Engineer: Which surface of the target, D-xylose 1-dehydrogenase, does this 93-residue minibinder cover?

Target: MRLTGKTALITGGTSGIGFASAALLKSEGARIAITGQSEVTLSAARAALGDDVICLQVDVRKDADLCSARDACHAALGELDILFANAGIAYSTPLGSEGSHAFSDMLDVNVTGVFRTVQALVPLMRAGGSIILNTSWLNEVGTAGLSALSASKAAVRSLARTWSAELLDRGIRVNAVSPGAIDTPIHMKLGMAPEALADFARRLTNDIPLGRFGTAEEIARAVGFLASDDSSYMLGAEIVVDGGFSLL

Starting binder: SRVITAEEFIEEVDALAKSGEPDFRKALESLLREHVSKMSKEERDEFDRDLQEDGSYEGILPPPKTPDDVVENVMLMVLNYAAENPRYQSALN

A model of the two together, with the target as the first chain:
Amino acid sequence: MRLTGKTALITGGTSGIGFASAALLKSEGARIAITGQSEVTLSAARAALGDDVICLQVDVRKDADLCSARDACHAALGELDILFANAGIAYSTPLGSEGSHAFSDMLDVNVTGVFRTVQALVPLMRAGGSIILNTSWLNEVGTAGLSALSASKAAVRSLARTWSAELLDRGIRVNAVSPGAIDTPIHMKLGMAPEALADFARRLTNDIPLGRFGTAEEIARAVGFLASDDSSYMLGAEIVVDGGFSLL
Amino acid sequence: SRVITAEEFIEEVDALAKSGEPDFRKALESLLREHVSKMSKEERDEFDRDLQEDGSYEGILPPPKTPDDVVENVMLMVLNYAAENPRYQSALN
Repeated sequence: MRLTGKTALITGGTSGIGFASAALLKSEGARIAITGQSEVTLSAARAALGDDVICLQVDVRKDADLCSARDACHAALGELDILFANAGIAYSTPLGSEGSHAFSDMLDVNVTGVFRTVQALVPLMRAGGSIILNTSWLNEVGTAGLSALSASKAAVRSLARTWSAELLDRGIRVNAVSPGAIDTPIHMKLGMAPEALADFARRLTNDIPLGRFGTAEEIARAVGFLASDDSSYMLGAEIVVDGGFSLL
Repeated sequence: SRVITAEEFIEEVDALAKSGEPDFRKALESLLREHVSKMSKEERDEFDRDLQEDGSYEGILPPPKTPDDVVENVMLMVLNYAAENPRYQSALN
């Protein structure tokens, strides 16, 4: 299998892209640790992924949690080959909105949290390692109302370049995956989305060249490529998986 | 009673899903409204953020302004998580 003998940590691995990525990497032979904030959601993810998956309760805003996770990963997995820094939050922040802390919260989780994650885990990583960061189609497309999210993902995109330069002498690569709009089960299975969210999703779908949202699994396949030696000549790069939205 | 944390609320949701409640969505909303009614604006903002940080919902949400906004956001996040998780499929009908 492509990832046999590899060890991986996925932050935010209990749902969505993180979960789909953990499942894919495991199916390709990697030994997996995931993080989440709740024992309930971690337990559910472990039940779905297998009993051998290491589950770690982590708030990426807290250095102590990330240090504990590093130590637990070391004890369970040894050295780390793959780090997918995926944990994040997404709020709209239109100018003039009364959102008190939403802008700063998004920077704290999506930017500083990624920094804390990589800083804590890099000492455990070995040569040939791969760090994957999660960016967004918003790096290239100006979208009204999405200032904090766009700014945070642009910052993360920049970190992929900077950290590839810094970690070159350790043989560790840093690249990003840039997802487009990803389908949510609630919209497809239950039909319960609020009218405003449904209108936003419909407008966004009309602007996507492929005419649909992507799946978490479609993103996970790019994560798998970046995690593997198939991407060995990529440094500071970004794989865009967005149905053509940012490119066409 | 005390203001519930996001993790404690997720535990209550799990218990509710396992209880055999005949209308999970309505019971969940009632439970959520009871908790949210006791929160200050700052507590609601933190609750909403902490639930989103657990990675439950891939969509973009408006930051909540009112208690009803928090209920709407959290209902979406919880129901989305439940729809992704086979252990909760029977509760969703």

Analyst: A broad patch of loops and neighboring helices. The binder's third helix and the following loop lie against target Thr14 to Ile17, Gln37, Arg61 and Ile89 to Ser92. Its first helix meets target Ser38 and Val40, and its fourth reaches the target stretch from Pro185 to Pro194. Every structure and outcome here comes from computation rather than measurement.

Engineer: What does L76W/A83Y do in the fourth helix?

Analyst: Predicted binding is greatly reduced. Binder Leu76 rests on target Ala193 and Pro194, whereas the tryptophan meets Ile186. Binder Tyr83 keeps the alanine's contact with target Pro185 and adds Lys189. The binder shifts, losing contacts that include a backbone hydrogen bond to target Ser15. The added bulk may not fit the original arrangement.

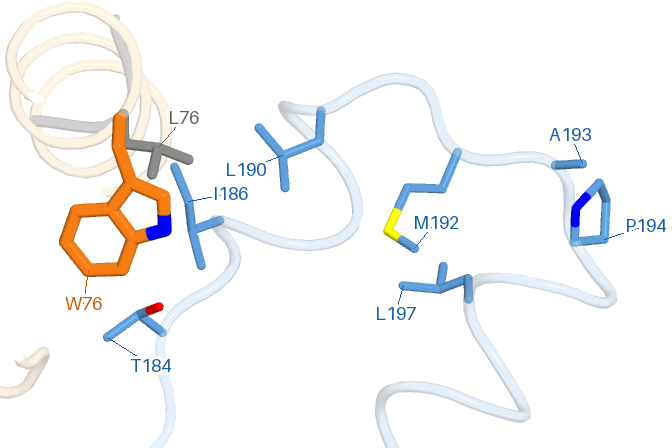
L76W near target Ile186, Ala193 and Pro194, with the old side chain gray, the new one orange and target residues blue. In every panel, a dashed line is a polar contact in that particular model; a bond that most other predictions lack is treated as absent in the text.

Engineer: And D54L/Y81T, in the third and fourth helices?

Analyst: That mutant badly underperforms in silico. Binder Asp54 normally hydrogen-bonds to target Thr41 and the backbone of Gln37 and Ser38, while binder Tyr81 leans on the same threonine. A leucine side chain cannot make those bonds, but the mutant cannot be placed reliably, so its contacts are unknown.

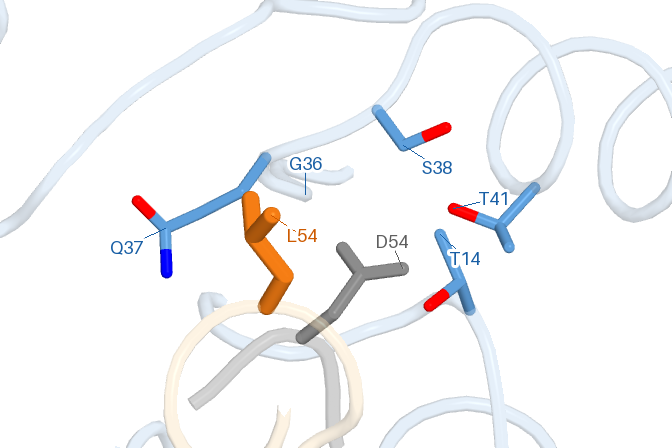
D54L laid onto the earlier design's pose, beside target Gln37, Ser38 and Thr41.

Engineer: What about E58L/I60L in the loop?

Analyst: The modelled interface deteriorates sharply. Binder Glu58 lies against target Gly16 and hydrogen-bonds to the Ile17 backbone, while its replacement only grazes target Thr184 and Ile186. Binder Ile60 nestles among target Ala90, Tyr91, Ser92, Leu146 and Leu149. Leucine keeps only Leu146 of these and adds target Phe200. Either mutation could have unseated the loop.

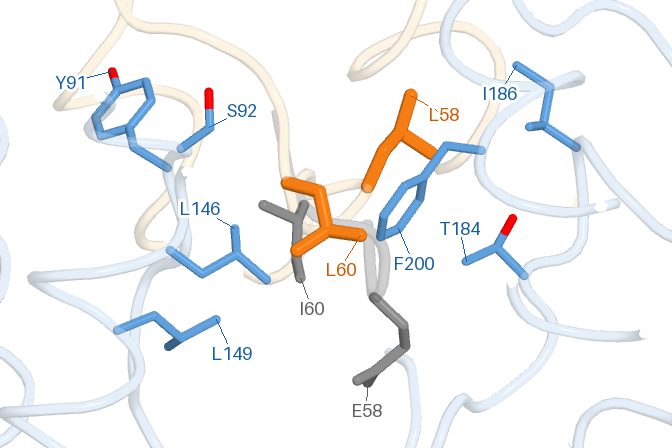
I60L and E58L with target Tyr91, Leu146, Thr184, Ile186 and Phe200.

Engineer: How does I10V/N80S/Y81P fare?

Analyst: Predicted affinity is far lower, and no dependable bound structure emerges. In the current lead, binder Ile10 touches target Ser38 and Val40, binder Asn80 hydrogen-bonds to the target Ile186 backbone, and binder Tyr81 meets target Thr41. Shorter side chains may lose that reach, and proline could disrupt the fourth helix.

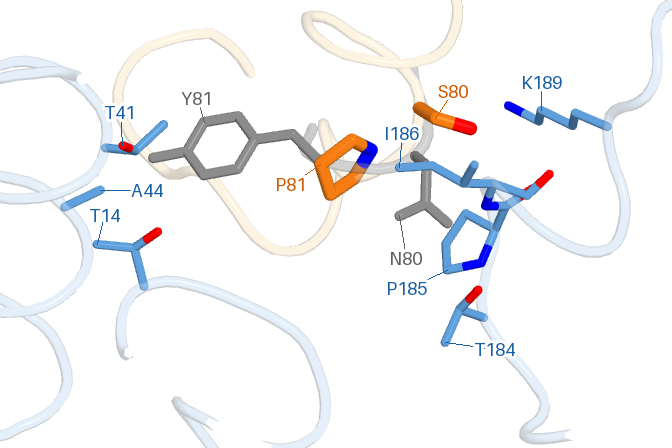
N80S and Y81P with target Thr41, Pro185 and Ile186.

Engineer: What happens with Q52E/P62R?

Analyst: It is expected to reduce affinity greatly. Binder Gln52, in the third helix, sits against target Ile89 and hydrogen-bonds to the Ala90 backbone. Glutamate has a similar shape but lacks the amide's hydrogen-bond donor. Binder Pro62 only brushes target Tyr91 and Ser92, though it may stiffen the loop. The mutant's placement is too uncertain to confirm either idea.

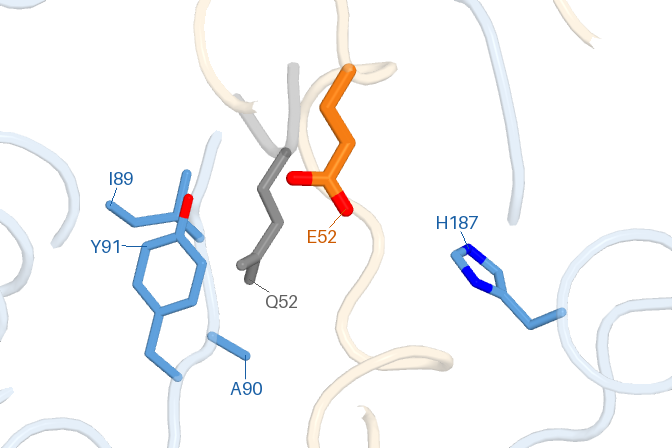
Q52E with target Ile89, Ala90 and Tyr91.

Engineer: And R25E/R49A/P62E?

Analyst: Predicted binding is reduced. Binder Arg49, in the third helix, lies along target Ile89 and forms a salt bridge with Asp105. Alanine loses both, though its backbone still bonds to target Tyr91. In the second helix, binder Glu25 hardly reaches target Met192, on which the arginine rested, and binder position 62 stays peripheral. Lost packing is a plausible cause, but the binder also becomes much more negative.

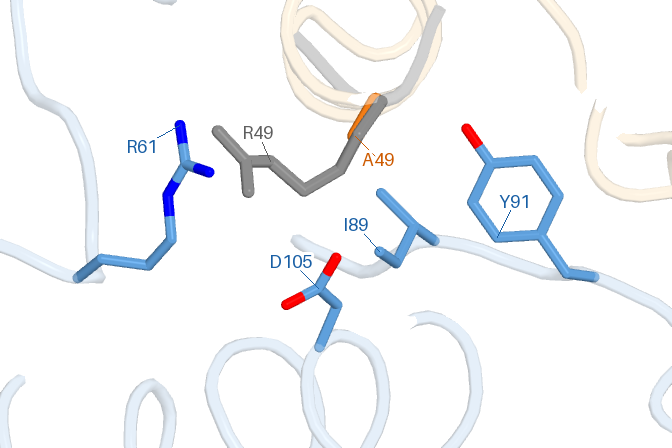
R49A with target Arg61, Ile89, Tyr91 and Asp105.

Engineer: What comes of D54Q/L61Y?

Analyst: Much lower predicted affinity. In the loop, binder Tyr61 preserves the leucine's backbone bonds to target Ala90 and Ser92 and adds contact with Tyr91. Binder Gln54, however, only skims the polar site around target Gln37 and Thr41, without the aspartate's hydrogen bonds. That looks the likelier cause, and suggests polarity alone is not enough there.

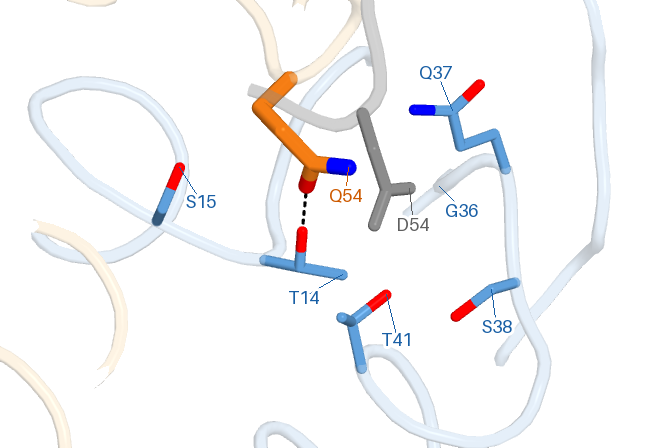
D54Q with target Thr14, Gln37, Ser38 and Thr41.

Engineer: How about E53W/E84V/Y88V?

Analyst: It underperforms by a wide margin in silico. In the third helix, binder Trp53 gives up the glutamate's hydrogen bond to target Gln37 and salt bridge with Arg61, while adding packing against Asp59 and Val60. Binder position 84, in the fourth helix, moves from target Pro185 to Phe19, and binder position 88 loses a faint touch on target Val40. Some first-helix contacts also go, so no single mutation can be blamed.

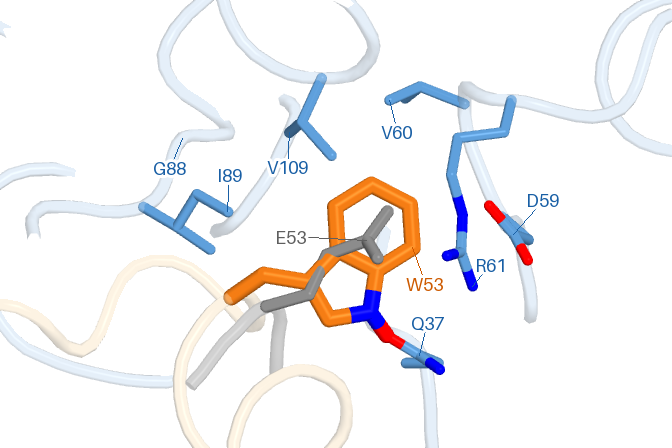
E53W with target Gln37, Asp59, Val60, Arg61 and Ile89.

Engineer: What does E7D/L92R do?

Analyst: The modelled interface deteriorates. Binder Glu7, in the first helix, touches target Ser38 and hydrogen-bonds to Gln57. Aspartate is one carbon shorter and apparently cannot span the gap. Near the binder's end, Leu92 has only a glancing contact with target Leu190, and arginine finds no lasting partner.

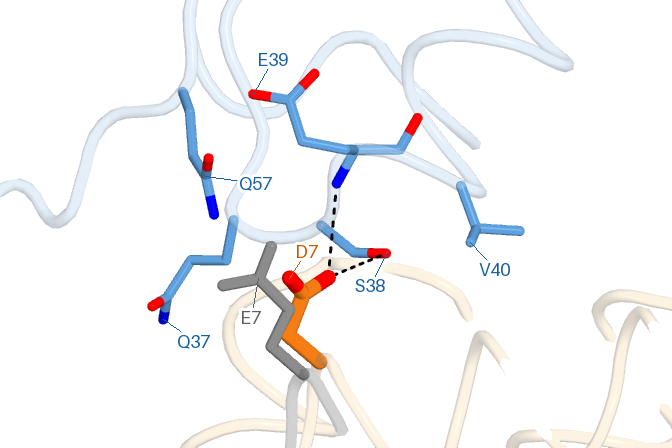
E7D with target Gln37, Ser38 and Gln57.

Engineer: And Y57L/E58D in the loop?

Analyst: Predicted binding is sharply reduced, so the starting design is still the current lead. Binder Tyr57 rests on target Thr184 and hydrogen-bonds to His187, whereas leucine turns to target Leu149. Binder Asp58 meets target Thr184 instead of bonding to the Ile17 backbone. Keeping the negative charge does not preserve that bond here, perhaps because length matters too.

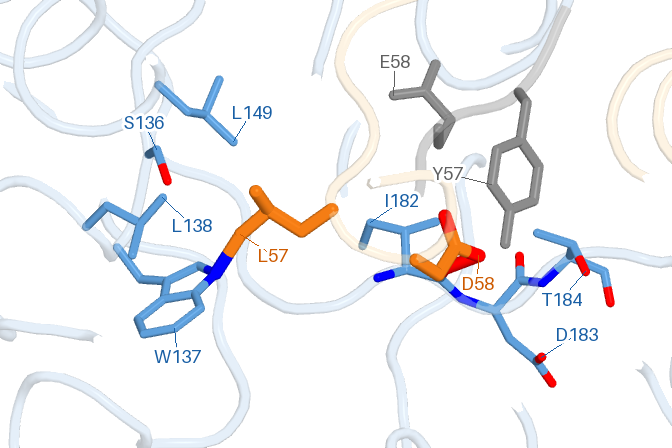
E58D and Y57L near target Leu149 and Thr184, with the old binder laid onto the new pose.

Engineer: What happens with G55F/P63T?

Analyst: The modelled interface improves, and this mutant becomes the current lead. At the end of the third helix, binder Phe55 keeps the glycine's backbone bond to target Ser15 and adds packing against Thr41. In the loop, binder Thr63 loses the proline's contact with target Tyr91, keeps Ala102, and hydrogen-bonds to the target Ser92 backbone through both backbone and side chain. Proline has neither a backbone NH nor a hydroxyl to offer. Either mutation, or both, could account for the gain.

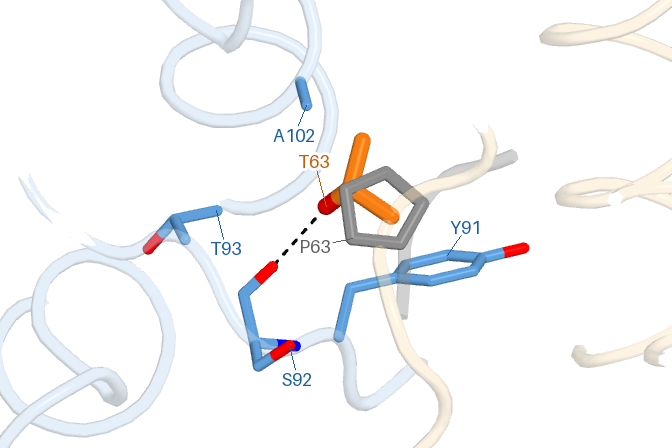
P63T with target Tyr91, Ser92 and Ala102.

Engineer: On that background, what does D54E/E58Y/Y81L do?

Analyst: Predicted affinity is far lower. Binder Glu54 keeps a bond to the target Ser38 backbone but loses the aspartate's bonds to Thr14, Gln37 and Thr41. Binder Tyr58 bonds to the backbone of target Asp183 instead of Ile17, and binder Leu81 scarcely reaches target Thr41. The new contacts apparently do not repay those lost.

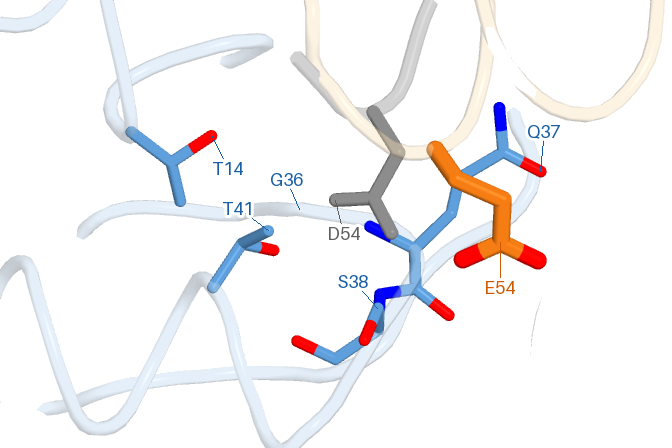
D54E with target Thr14, Gln37, Ser38 and Thr41.

Engineer: How does P64V/Y81S/E84Y compare?

Analyst: It heavily underperforms the current lead in silico. In the loop, binder Val64 loses the proline's contact with target Tyr91. Binder Ser81 no longer rests on target Thr41, and binder Tyr84 lies against target Ser15, Gly16 and Phe19 rather than Pro185. The whole binder shifts, which suggests the original fourth-helix residues help position it.

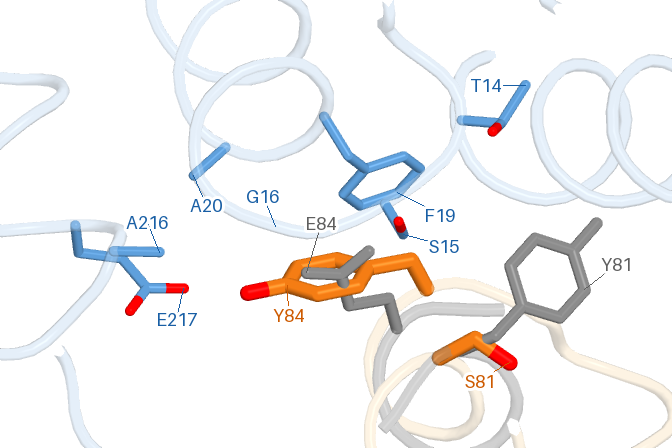
E84Y and Y81S near target Ser15, Gly16 and Phe19, with the old binder laid onto the new pose.

Engineer: And R49L/E53Y/Y88W?

Analyst: Predicted binding is improved, and all three mutations are carried forward. Binder Leu49 gives up the salt bridge with target Asp105 but packs against it, Ile89 and Tyr91, and no longer puts a positive charge beside target Arg61. Binder Tyr53 removes a negative charge beside target Asp59, fits against that residue, Gln37, Ala87 and Ile89, and hydrogen-bonds to the target Val60 backbone. The earlier tryptophan also removed that charge but made no such bond. Binder Trp88, like the tyrosine it replaces, only grazes target Val40. Relieving repulsion while keeping the surface covered may explain the gain, though the mutations' shares are unknown.

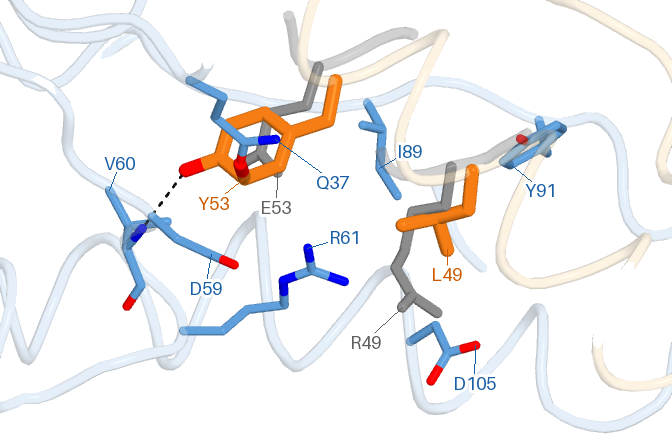
E53Y and R49L with target Asp59, Val60, Arg61, Ile89 and Asp105.

Engineer: What about L49A/R87N?

Analyst: That pair is expected to reduce affinity, so the current lead stands. Binder Ala49 retains target Tyr91 but loses Ile89 and Asp105, as it did before. Just past the fourth helix, binder Arg87 lies on target Val40 and Ala44 and hydrogen-bonds to Ser43, whereas asparagine just brushes Ala44. Both replacements seem too short, and binder Asp54 also loses its hold on target Ser38.

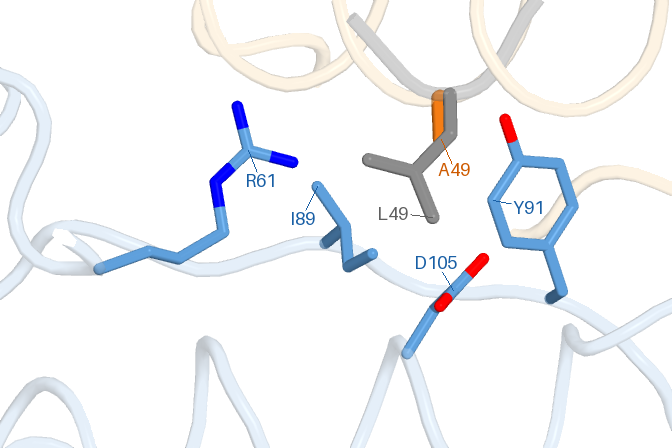
L49A with target Ile89, Tyr91 and Asp105.

Engineer: Which design is best overall?

Analyst: The one carrying R49L/E53Y/G55F/P63T/Y88W. Its predicted binding is greatly improved over the start, and its interface is modelled with confidence.

Final binder: SRVITAEEFIEEVDALAKSGEPDFRKALESLLREHVSKMSKEERDEFDLDLQYDFSYEGILPTPKTPDDVVENVMLMVLNYAAENPRWQSALN

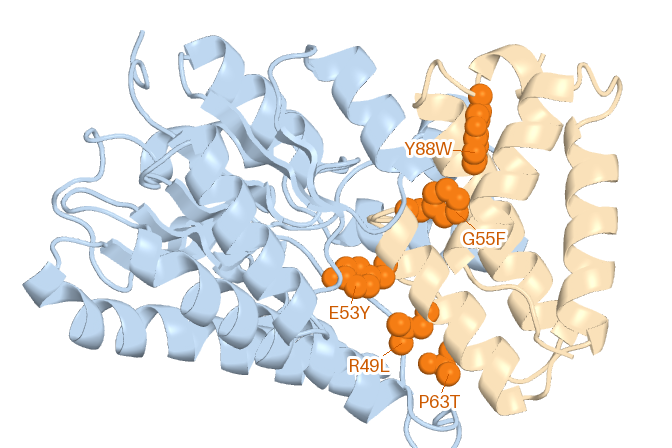
The whole final complex, with the target pale blue, the binder pale orange and side chains that differ from the start as orange spheres.

Engineer: So what does this target want from a binder?

Analyst: The mutations all come in groups, so preferences at single positions are inferences. The predictions favor an interface centered on the binder's third helix and following loop. Near the mixed charges of target Asp59, Arg61 and Asp105, they favor uncharged side chains large enough to cover Ile89: leucine at binder position 49 and a hydrogen-bonding tyrosine at 53. They also favor binder Phe55 against target Thr41, together with binder Thr63 bonding to the target Ser92 backbone.

The favored designs keep binder Gln52, Asp54, Glu58 and Asn80, whose polar side chains reach the target backbone. They also keep binder Ile60 and Leu76 for hydrophobic packing, with Glu7, Tyr57, Tyr81, Glu84 and Arg87 in support. The predictions count against mutants that replace binder Asp54 or Glu58, even with the other acid, cut position 49 to alanine, remove the ring at 81, or put large aromatics at both 76 and 83.